# Mutations in a minibinder directed at phosphohistidine phosphatase SixA

The target was phosphohistidine phosphatase SixA from Methanoregulaceae.

Target sequence: MDLYIMRHGKAGVADHSDPRDSERCLSKPGREEISLTGAWMKAREIEFSTIASSPLRRAAETASIIARALGDPDRVTFWDELAIGPPPGTVVQKIREIMPENRILLVGHEPQLSSLVSLLICSRHECNIVLKKGGIARVRFHGDPGSGELLWLLSPGMIQEWHSKDR

Starting binder sequence: SMSRKDRLAEKFLEDLEKTLKEKGKVSEEDLKKIFFKGSGSDNESKFKQFLDVVQDDVLDRKQLFAVFKIFLPMLQ

The predicted pose of the binder on its target:
């Protein structure tokens, strides 16, 4: 199983006086970056059997942009395990429940996603992995924590550079 | 029964709340001291990652508890 583990795109400025942080949307630059990522995935003919997202608006919007770019806007499902708070081990259990799906996209938040990648590849929470907003880690997972293989790690800047060179 | 990580995270939150009560705000330097004390670490890169998360998101007490636990070493 190949896991595309994606941090939501750039969002509007956090307002620590506003208790409705879960409703904070992507910024205009954030939507543009995620659209380029979707176009890149489409050009590479990447398909997901599942697109799972945190229910928080900025993650859902990221997932929706990707799903629309790939021609399947109804593919997005929501996992409470990907919200802010749940331990990354609960995400591993949820992944195991849907095996042997070929390729899935997970959209969530830091620090959970970096910890999830570390748990999959090292059986630990402490591998030093930097996942930028809109960044993606591709992990090949065989079902047991620590057996995973980090195939690559991409930032939106790297995707923008590839689009610029190909134009 | 609370785990070791749960006790450390609760102590971190208590120290943070005490500093907020005493000073009216928590400076970045205060947060750094409390983070290193609570985690048993002196890793500046880990503190910077923690700081970036807590500045980017509005975290309630339960969420901050969960986030801080992720930064604890396995041997603590």
């Amino acid at each position: 199983m190949d896991l595309y583990i994606m941090r939501h795109g750039k969002a509007g400025v956090a307002d620590h006086s506003d208790p409705r942080d879960s409703e904070r949307c992507l910024s205009k630059p954030g939507r543009e970056e995620i659209s380029l990522t979707g176009a890149w995935m489409k050009a590479r003919e990447i398909e997901f059997s599942t697109i799972a997202s945190s229910p928080l608006r900025r993650a859902a919007e990221t997932a929706s942009i990707i799903a629309r770019a790939l021609g399947d806007p109804d593919r997005v499902t929501f996992w409470d395990e990907l919200a802010i708070g749940p331990p990354p081990g609960t995400v591993v259990q949820k992944i195991r429940e849907i095996m042997p799906e070929n390729r899935i996209l997970l959209v969530g938040h830091e620090p959970q996603l970096s910890s999830l990648v570390s748990l999959l590849i090292c059986s630990r929470h402490e591998c030093n992995i930097v996942l930028k907003k809109g960044g993606i880690a591709r992990v090949r997972f065989h079902g047991d924590p620590g057996s995973g293989e980090l195939l690559w790690l991409l930032s939106p800047g790297m995707i923008q550079e590839w689009h610029s060179k190909d134009r | 029964s609370m785990s070791r990580k749960d006790r450390l995270a609760e102590k971190f939150l208590e120290d943070l709340e005490k500093t907020l009560k005493e000073k009216g705000k928590v400076s970045e330097e205060d947060l750094k001291k409390i983070f290193f004390k609570g985690s048993g670490s002196d890793n500046e890169s880990k503190f910077k990652q923690f700081l970036d998360v807590v500045q980017d998101d509005v975290l309630d007490r339960k969420q901050l508890f969960a986030v801080f636990k992720i930064f604890l070493p396995m041997l603590q």

All structures and binding effects described here came from calculation rather than experiment.

## 1. p.Val67Glu

The mutation p.Val67Glu, in binder helix 4, was predicted to impair binding severely. Valine had rested against target Pro111, whereas the glutamate candidate could not be placed reliably. Burying a charge against the nonpolar proline ring was probably costly. The starting design remained the running best.

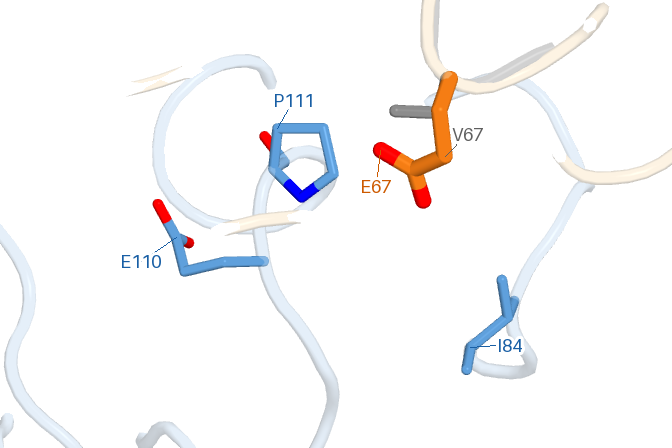
The p.Val67Glu candidate laid onto the earlier pose, with the old side chain gray, the new one orange and target Ile84, Glu110 and Pro111 blue. In every panel, a dashed line is a polar contact in that particular model; the text goes by what most predictions agree on, which may be fewer bonds.

## 2. p.Asp57Gln

In the binder loop between helices 3 and 4, p.Asp57Gln left predicted binding about the same and was not kept. Aspartate had formed salt bridges with target Arg24 and Arg58 but lay near the like-charged target Asp21. Glutamine hydrogen-bonded to Arg58 and preserved contact with target Ile84. Relief of repulsion may have offset the lost salt bridges.

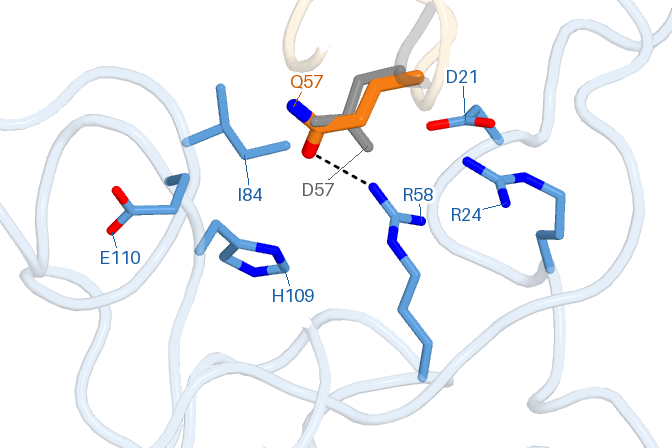
Binder p.Asp57Gln among target Asp21, Arg24, Arg58 and Ile84.

## 3. p.Phe71Tyr

The calculation was indifferent to p.Phe71Tyr in binder helix 4, so phenylalanine stayed. Either ring lay against target Pro111, suggesting that the hydroxyl added little. A backbone hydrogen bond between binder Met74 and target Glu126 disappeared without evident cost.

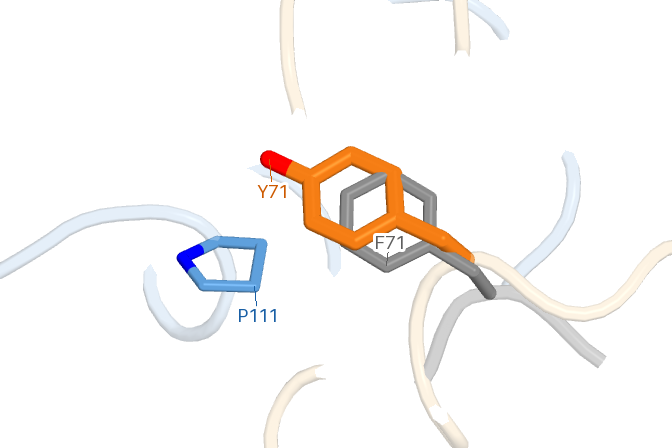
Binder p.Phe71Tyr beside target Pro111.

## 4. p.Ala66Val

Also in helix 4, p.Ala66Val was strongly disfavored by the calculation and was discarded. The binder's alanine had sat against target Gly85, and no dependable binding mode emerged with valine. A branched side chain probably did not fit so near the target backbone.

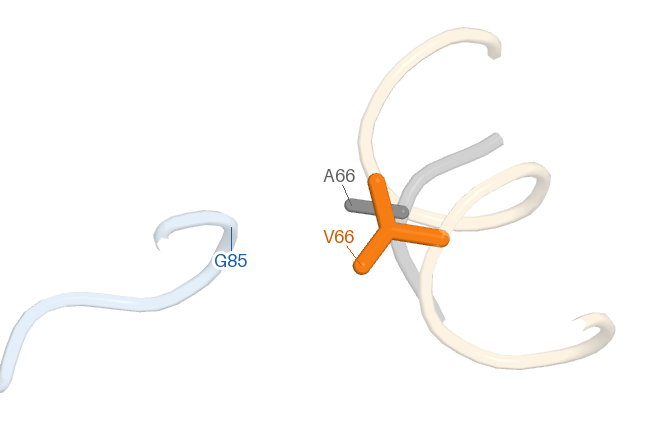
Binder p.Ala66Val opposite target Gly85.

## 5. p.Val53Lys

The helix 3 mutation p.Val53Lys was predicted to impair binding greatly and was rejected. Binder Val53 had contacted target Glu110 and Pro111. Although lysine might have paired with the glutamate, the candidate's placement was uncertain, which suggested that this site needed a compact nonpolar group.

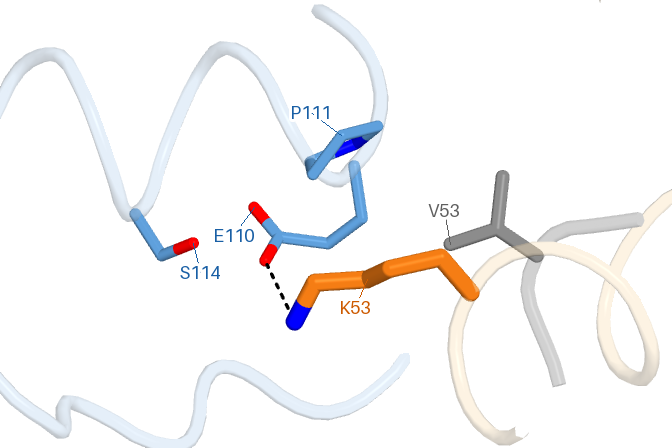
Binder p.Val53Lys near target Glu110, Pro111 and Ser114.

## 6. p.Gln55Tyr

Predicted binding was essentially unchanged by p.Gln55Tyr in binder helix 3, which was not retained. Glutamine had only grazed target Ala14 and His16, and tyrosine brushed Ala14 alone, consistent with a peripheral position. The backbone hydrogen bond between binder Met74 and target Glu126 was again lost.

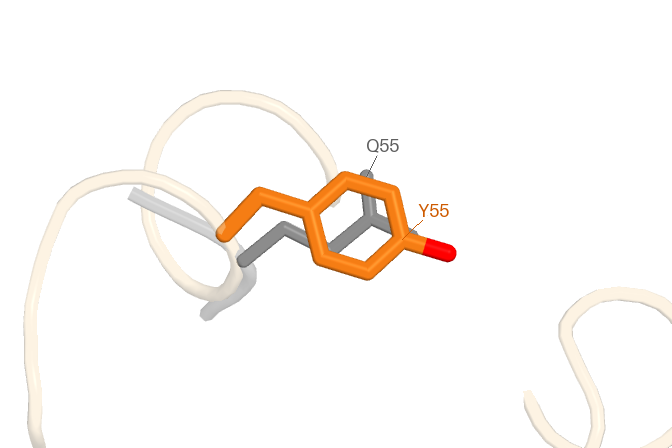
Close-up of binder p.Gln55Tyr, with no target residue near enough to draw.

## 7. p.Phe71Asp

The calculation heavily disfavored p.Phe71Asp, and the starting design still stood. The binder lost the ring that had covered target Pro111, and no trustworthy complex was obtained. Since tyrosine had been tolerated, the proline appeared to need a broad nonpolar face that a small, charged group could not supply.

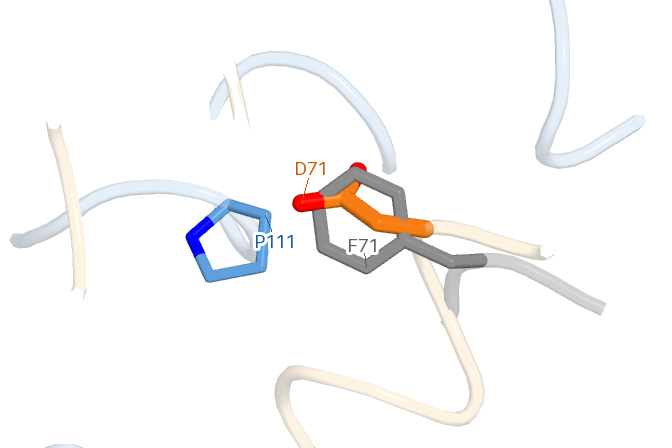
Binder p.Phe71Asp beside target Pro111.

## 8. p.Asp57Asn

The loop mutation p.Asp57Asn was predicted to improve binding, and this candidate became the running best. Asparagine traded both salt bridges for a hydrogen bond to target Arg58, stayed against target Ile84 and removed the charge beside target Asp21. Binder Lys46 also gained a salt bridge with target Glu126. Glutamine had made the same local contacts without benefit, so the shorter amide may simply have fitted better.

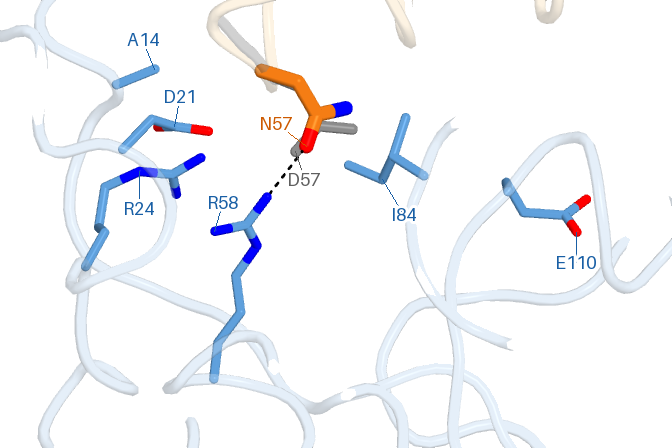
Binder p.Asp57Asn among target Asp21, Arg24, Arg58 and Ile84.

## 9. p.Pro73Asp

The calculation favored p.Pro73Asp, which joined Asn57 in the running best. Proline had made no consistent contact, whereas aspartate lay against target His125, and neighboring binder Met74 reached target Ser115. The gain could have reflected these contacts or a more regular helix 4, since proline lacks the amide hydrogen used in helical bonding.

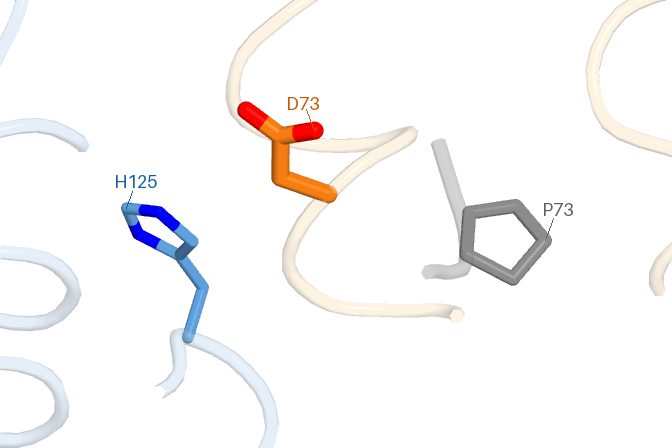
Binder p.Pro73Asp beside target His125, with the old binder laid onto the new pose.

## 10. p.Val58Asn

In the binder loop, p.Val58Asn had little effect on predicted binding and was not adopted. Asparagine preserved valine's contacts with target His16 and Asp21, adding hydrogen bonds to His16 and the backbone of target Asp18. These bonds may only have repaid the cost of taking the amide out of water.

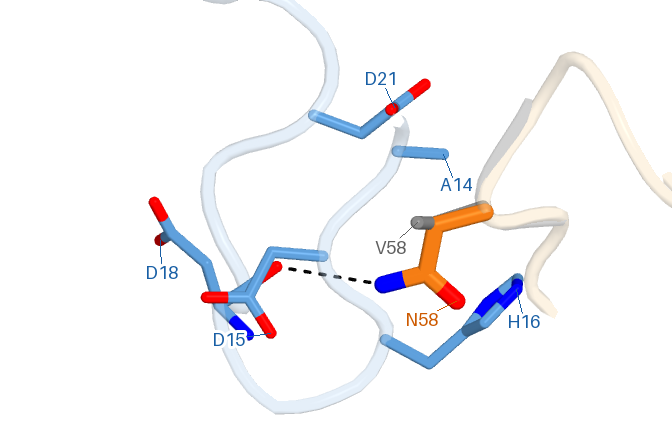
Binder p.Val58Asn near target His16, Asp18 and Asp21.

## 11. p.Ala66Gly

The mutation p.Ala66Gly was predicted to improve binding greatly and was carried into the running best. Alanine had pressed against target Gly85, which glycine scarcely reached. Binder Val53 lost contact with target Glu110, as did binder Met74 with target Ser115, so contacts alone did not explain the gain. Together with the valine result, it suggested that even a methyl group crowded the target backbone, outweighing glycine's usual cost in a helix.

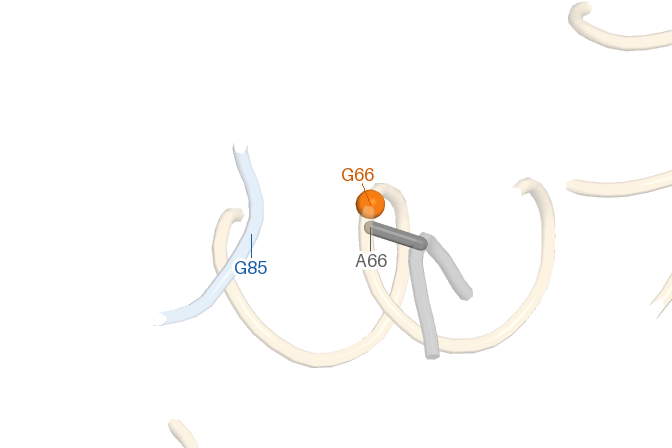
Binder p.Ala66Gly opposite target Gly85.

## 12. p.Lys32Arg

In binder helix 2, p.Lys32Arg was neutral in the calculation and was left out. Neither side chain engaged the target consistently, and the charge was conserved. Binder Met74 regained contact with target Ser115 to no apparent advantage.

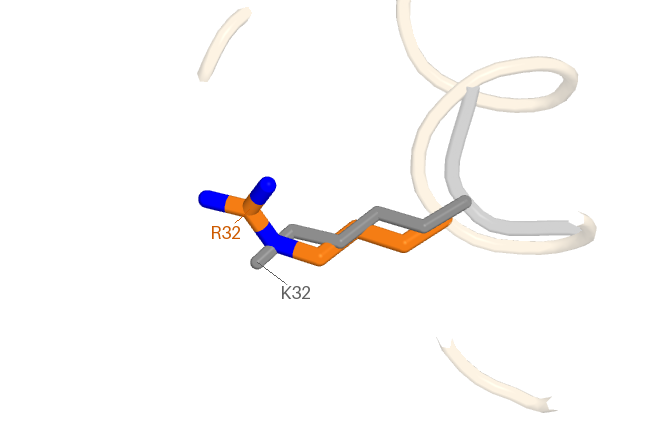
Close-up of binder p.Lys32Arg, with no target residue near enough to draw.

## 13. p.Asn57Met

The calculation disfavored p.Asn57Met, so asparagine stayed. Methionine retained the backbone hydrogen bond to target His16 and the contact with target Ile84, but not the hydrogen bond to target Arg58, a likely source of the penalty. Binder Leu59 also parted from Ile84, while binder Lys46 and Met74 lost contacts with target Glu126 and gained others with target Asn128 and Ser115, respectively.

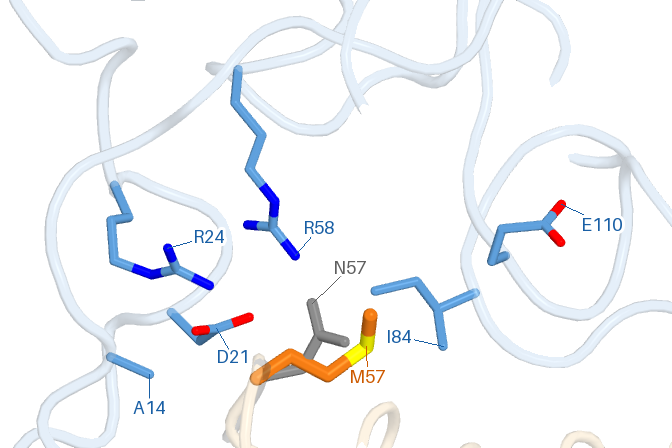
Binder p.Asn57Met among target Asp21, Arg24, Arg58 and Ile84.

## 14. p.Val67Tyr

The mutation p.Val67Tyr was predicted to impair binding severely and was discarded. Where valine had met only target Pro111, tyrosine also reached target Ile84, Gly85 and Glu110, hydrogen-bonding to the Glu110 backbone. Binder Met74 gained contact with Pro111 too. The added contacts did not account for the outcome; the bulky ring may have kept helix 4 from seating well.

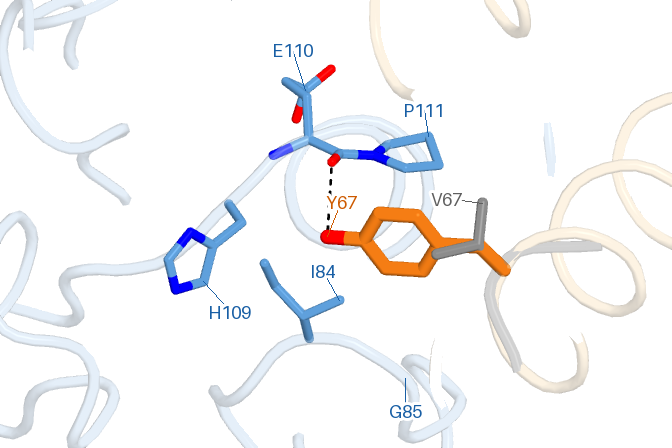
Binder p.Val67Tyr among target Ile84, Gly85, Glu110 and Pro111.

## 15. p.Met74His

Near the end of binder helix 4, p.Met74His was disfavored by the calculation and was dropped. Like methionine, histidine lay against target His125 and Glu126, and it added hydrogen bonds to target Ser115 and Glu126. The contacts showed no obvious cause, although a flexible nonpolar chain may have suited this surface better than a rigid polar ring.

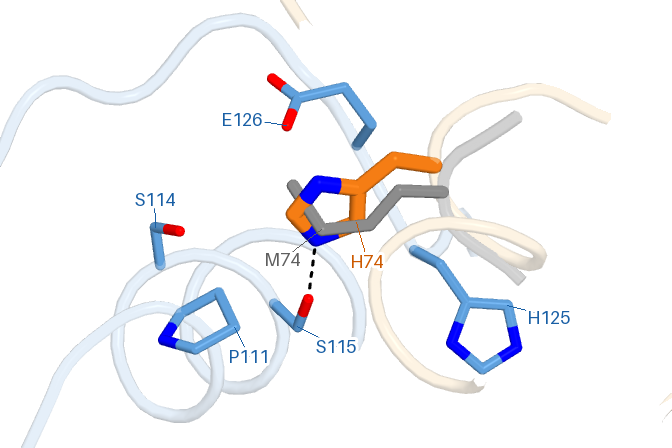
Binder p.Met74His near target Ser115, His125 and Glu126.

## 16. p.Val58Asn

Repeated on the running best that now contained Gly66, p.Val58Asn again left predicted binding about level, and valine was retained. The contacts with target His16 and Asp21 persisted, and a hydrogen bond formed to the backbone of target Asp18, though none formed to His16 this time. The position seemed to accept either small side chain.

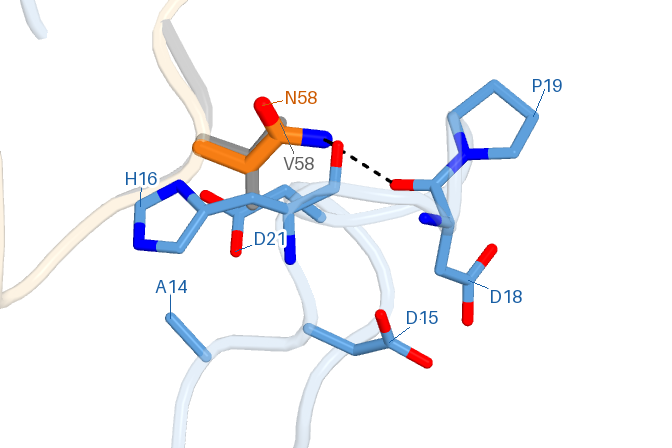
Binder p.Val58Asn near target His16, Asp18, Pro19 and Asp21.

## 17. p.Asn57Phe

The calculation strongly disfavored p.Asn57Phe, which was rejected. Phenylalanine contacted target Leu56, Arg58, Ile84 and His109 but gave up the hydrogen bonds to target His16 and Arg58. Binder Lys46 and Met74 also lost contacts with target Glu126. As with methionine, nonpolar bulk apparently could not replace polar bonding in this charged pocket.

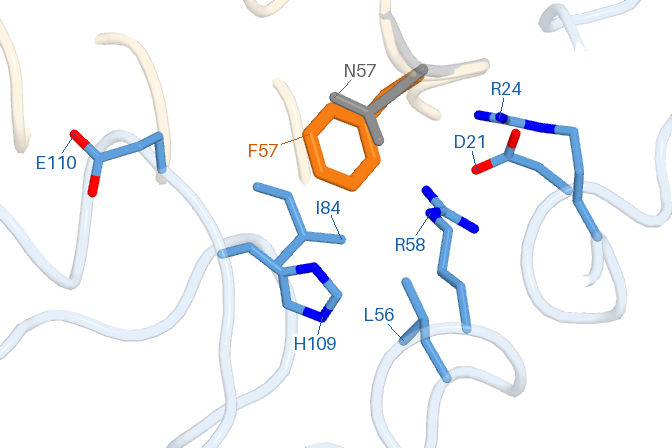
Binder p.Asn57Phe among target Leu56, Arg58, Ile84 and His109.

## 18. p.Ile70Asn

In binder helix 4, p.Ile70Asn was neither favored nor disfavored by the calculation and was not kept. Isoleucine had nestled against target Pro87, Pro88, Pro111 and Gln112. Asparagine instead hydrogen-bonded to the backbone of target Gly85 and Pro86, perhaps compensating for the lost packing. Target Pro111 lost contact with binder Val67 and gained it with binder Met74.

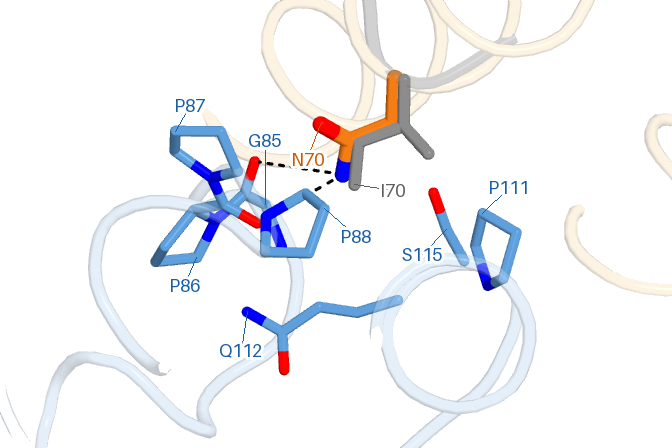
Binder p.Ile70Asn near target Gly85, Pro86, Pro87, Pro88 and Pro111.

## Final design and the preferences of SixA

The best design overall was candidate 11, combining p.Asp57Asn, p.Pro73Asp and p.Ala66Gly. It was predicted to bind far better than the starting design, and its interface was modelled with confidence.

Final binder sequence: SMSRKDRLAEKFLEDLEKTLKEKGKVSEEDLKKIFFKGSGSDNESKFKQFLDVVQDNVLDRKQLFGVFKIFLDMLQ

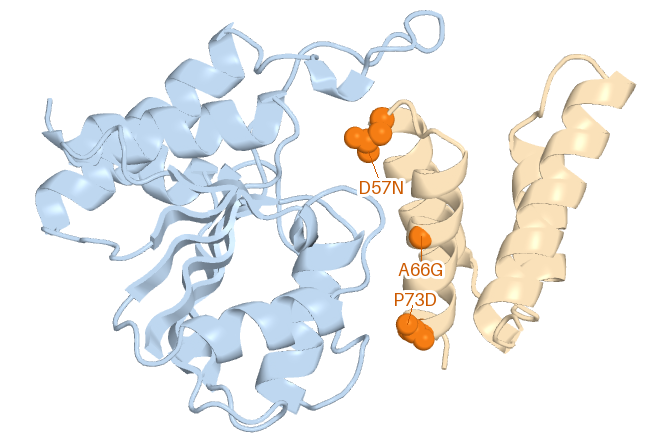
The final complex, with the target pale blue, the binder pale orange and the side chains that differ from the start as orange spheres.

Around target Pro111, the predictions favored a nonpolar binder surface: compact valines at 53 and 67 and an aromatic ring at 71, with either isoleucine or asparagine at 70. Opposite target Gly85, they favored glycine at binder position 66.

At the charged pocket, they favored a short neutral amide, binder Asn57, bonded to target Arg58. Binder Asp56 formed salt bridges with target Arg7 and Lys133, and binder Leu59 and Gln63 flanked target Ile84, although none of these was varied. At target His125 and Glu126, the preferred binder residues were Asp73 and Met74, accompanied by a salt bridge from binder Lys46.

The predictions argued against charge at binder positions 53, 67 and 71, added bulk at 66 and 67, large nonpolar groups at 57 and histidine at 74. Extra contacts did not reliably improve predicted binding, and the calculation generally favored side chains whose size and polarity matched their site.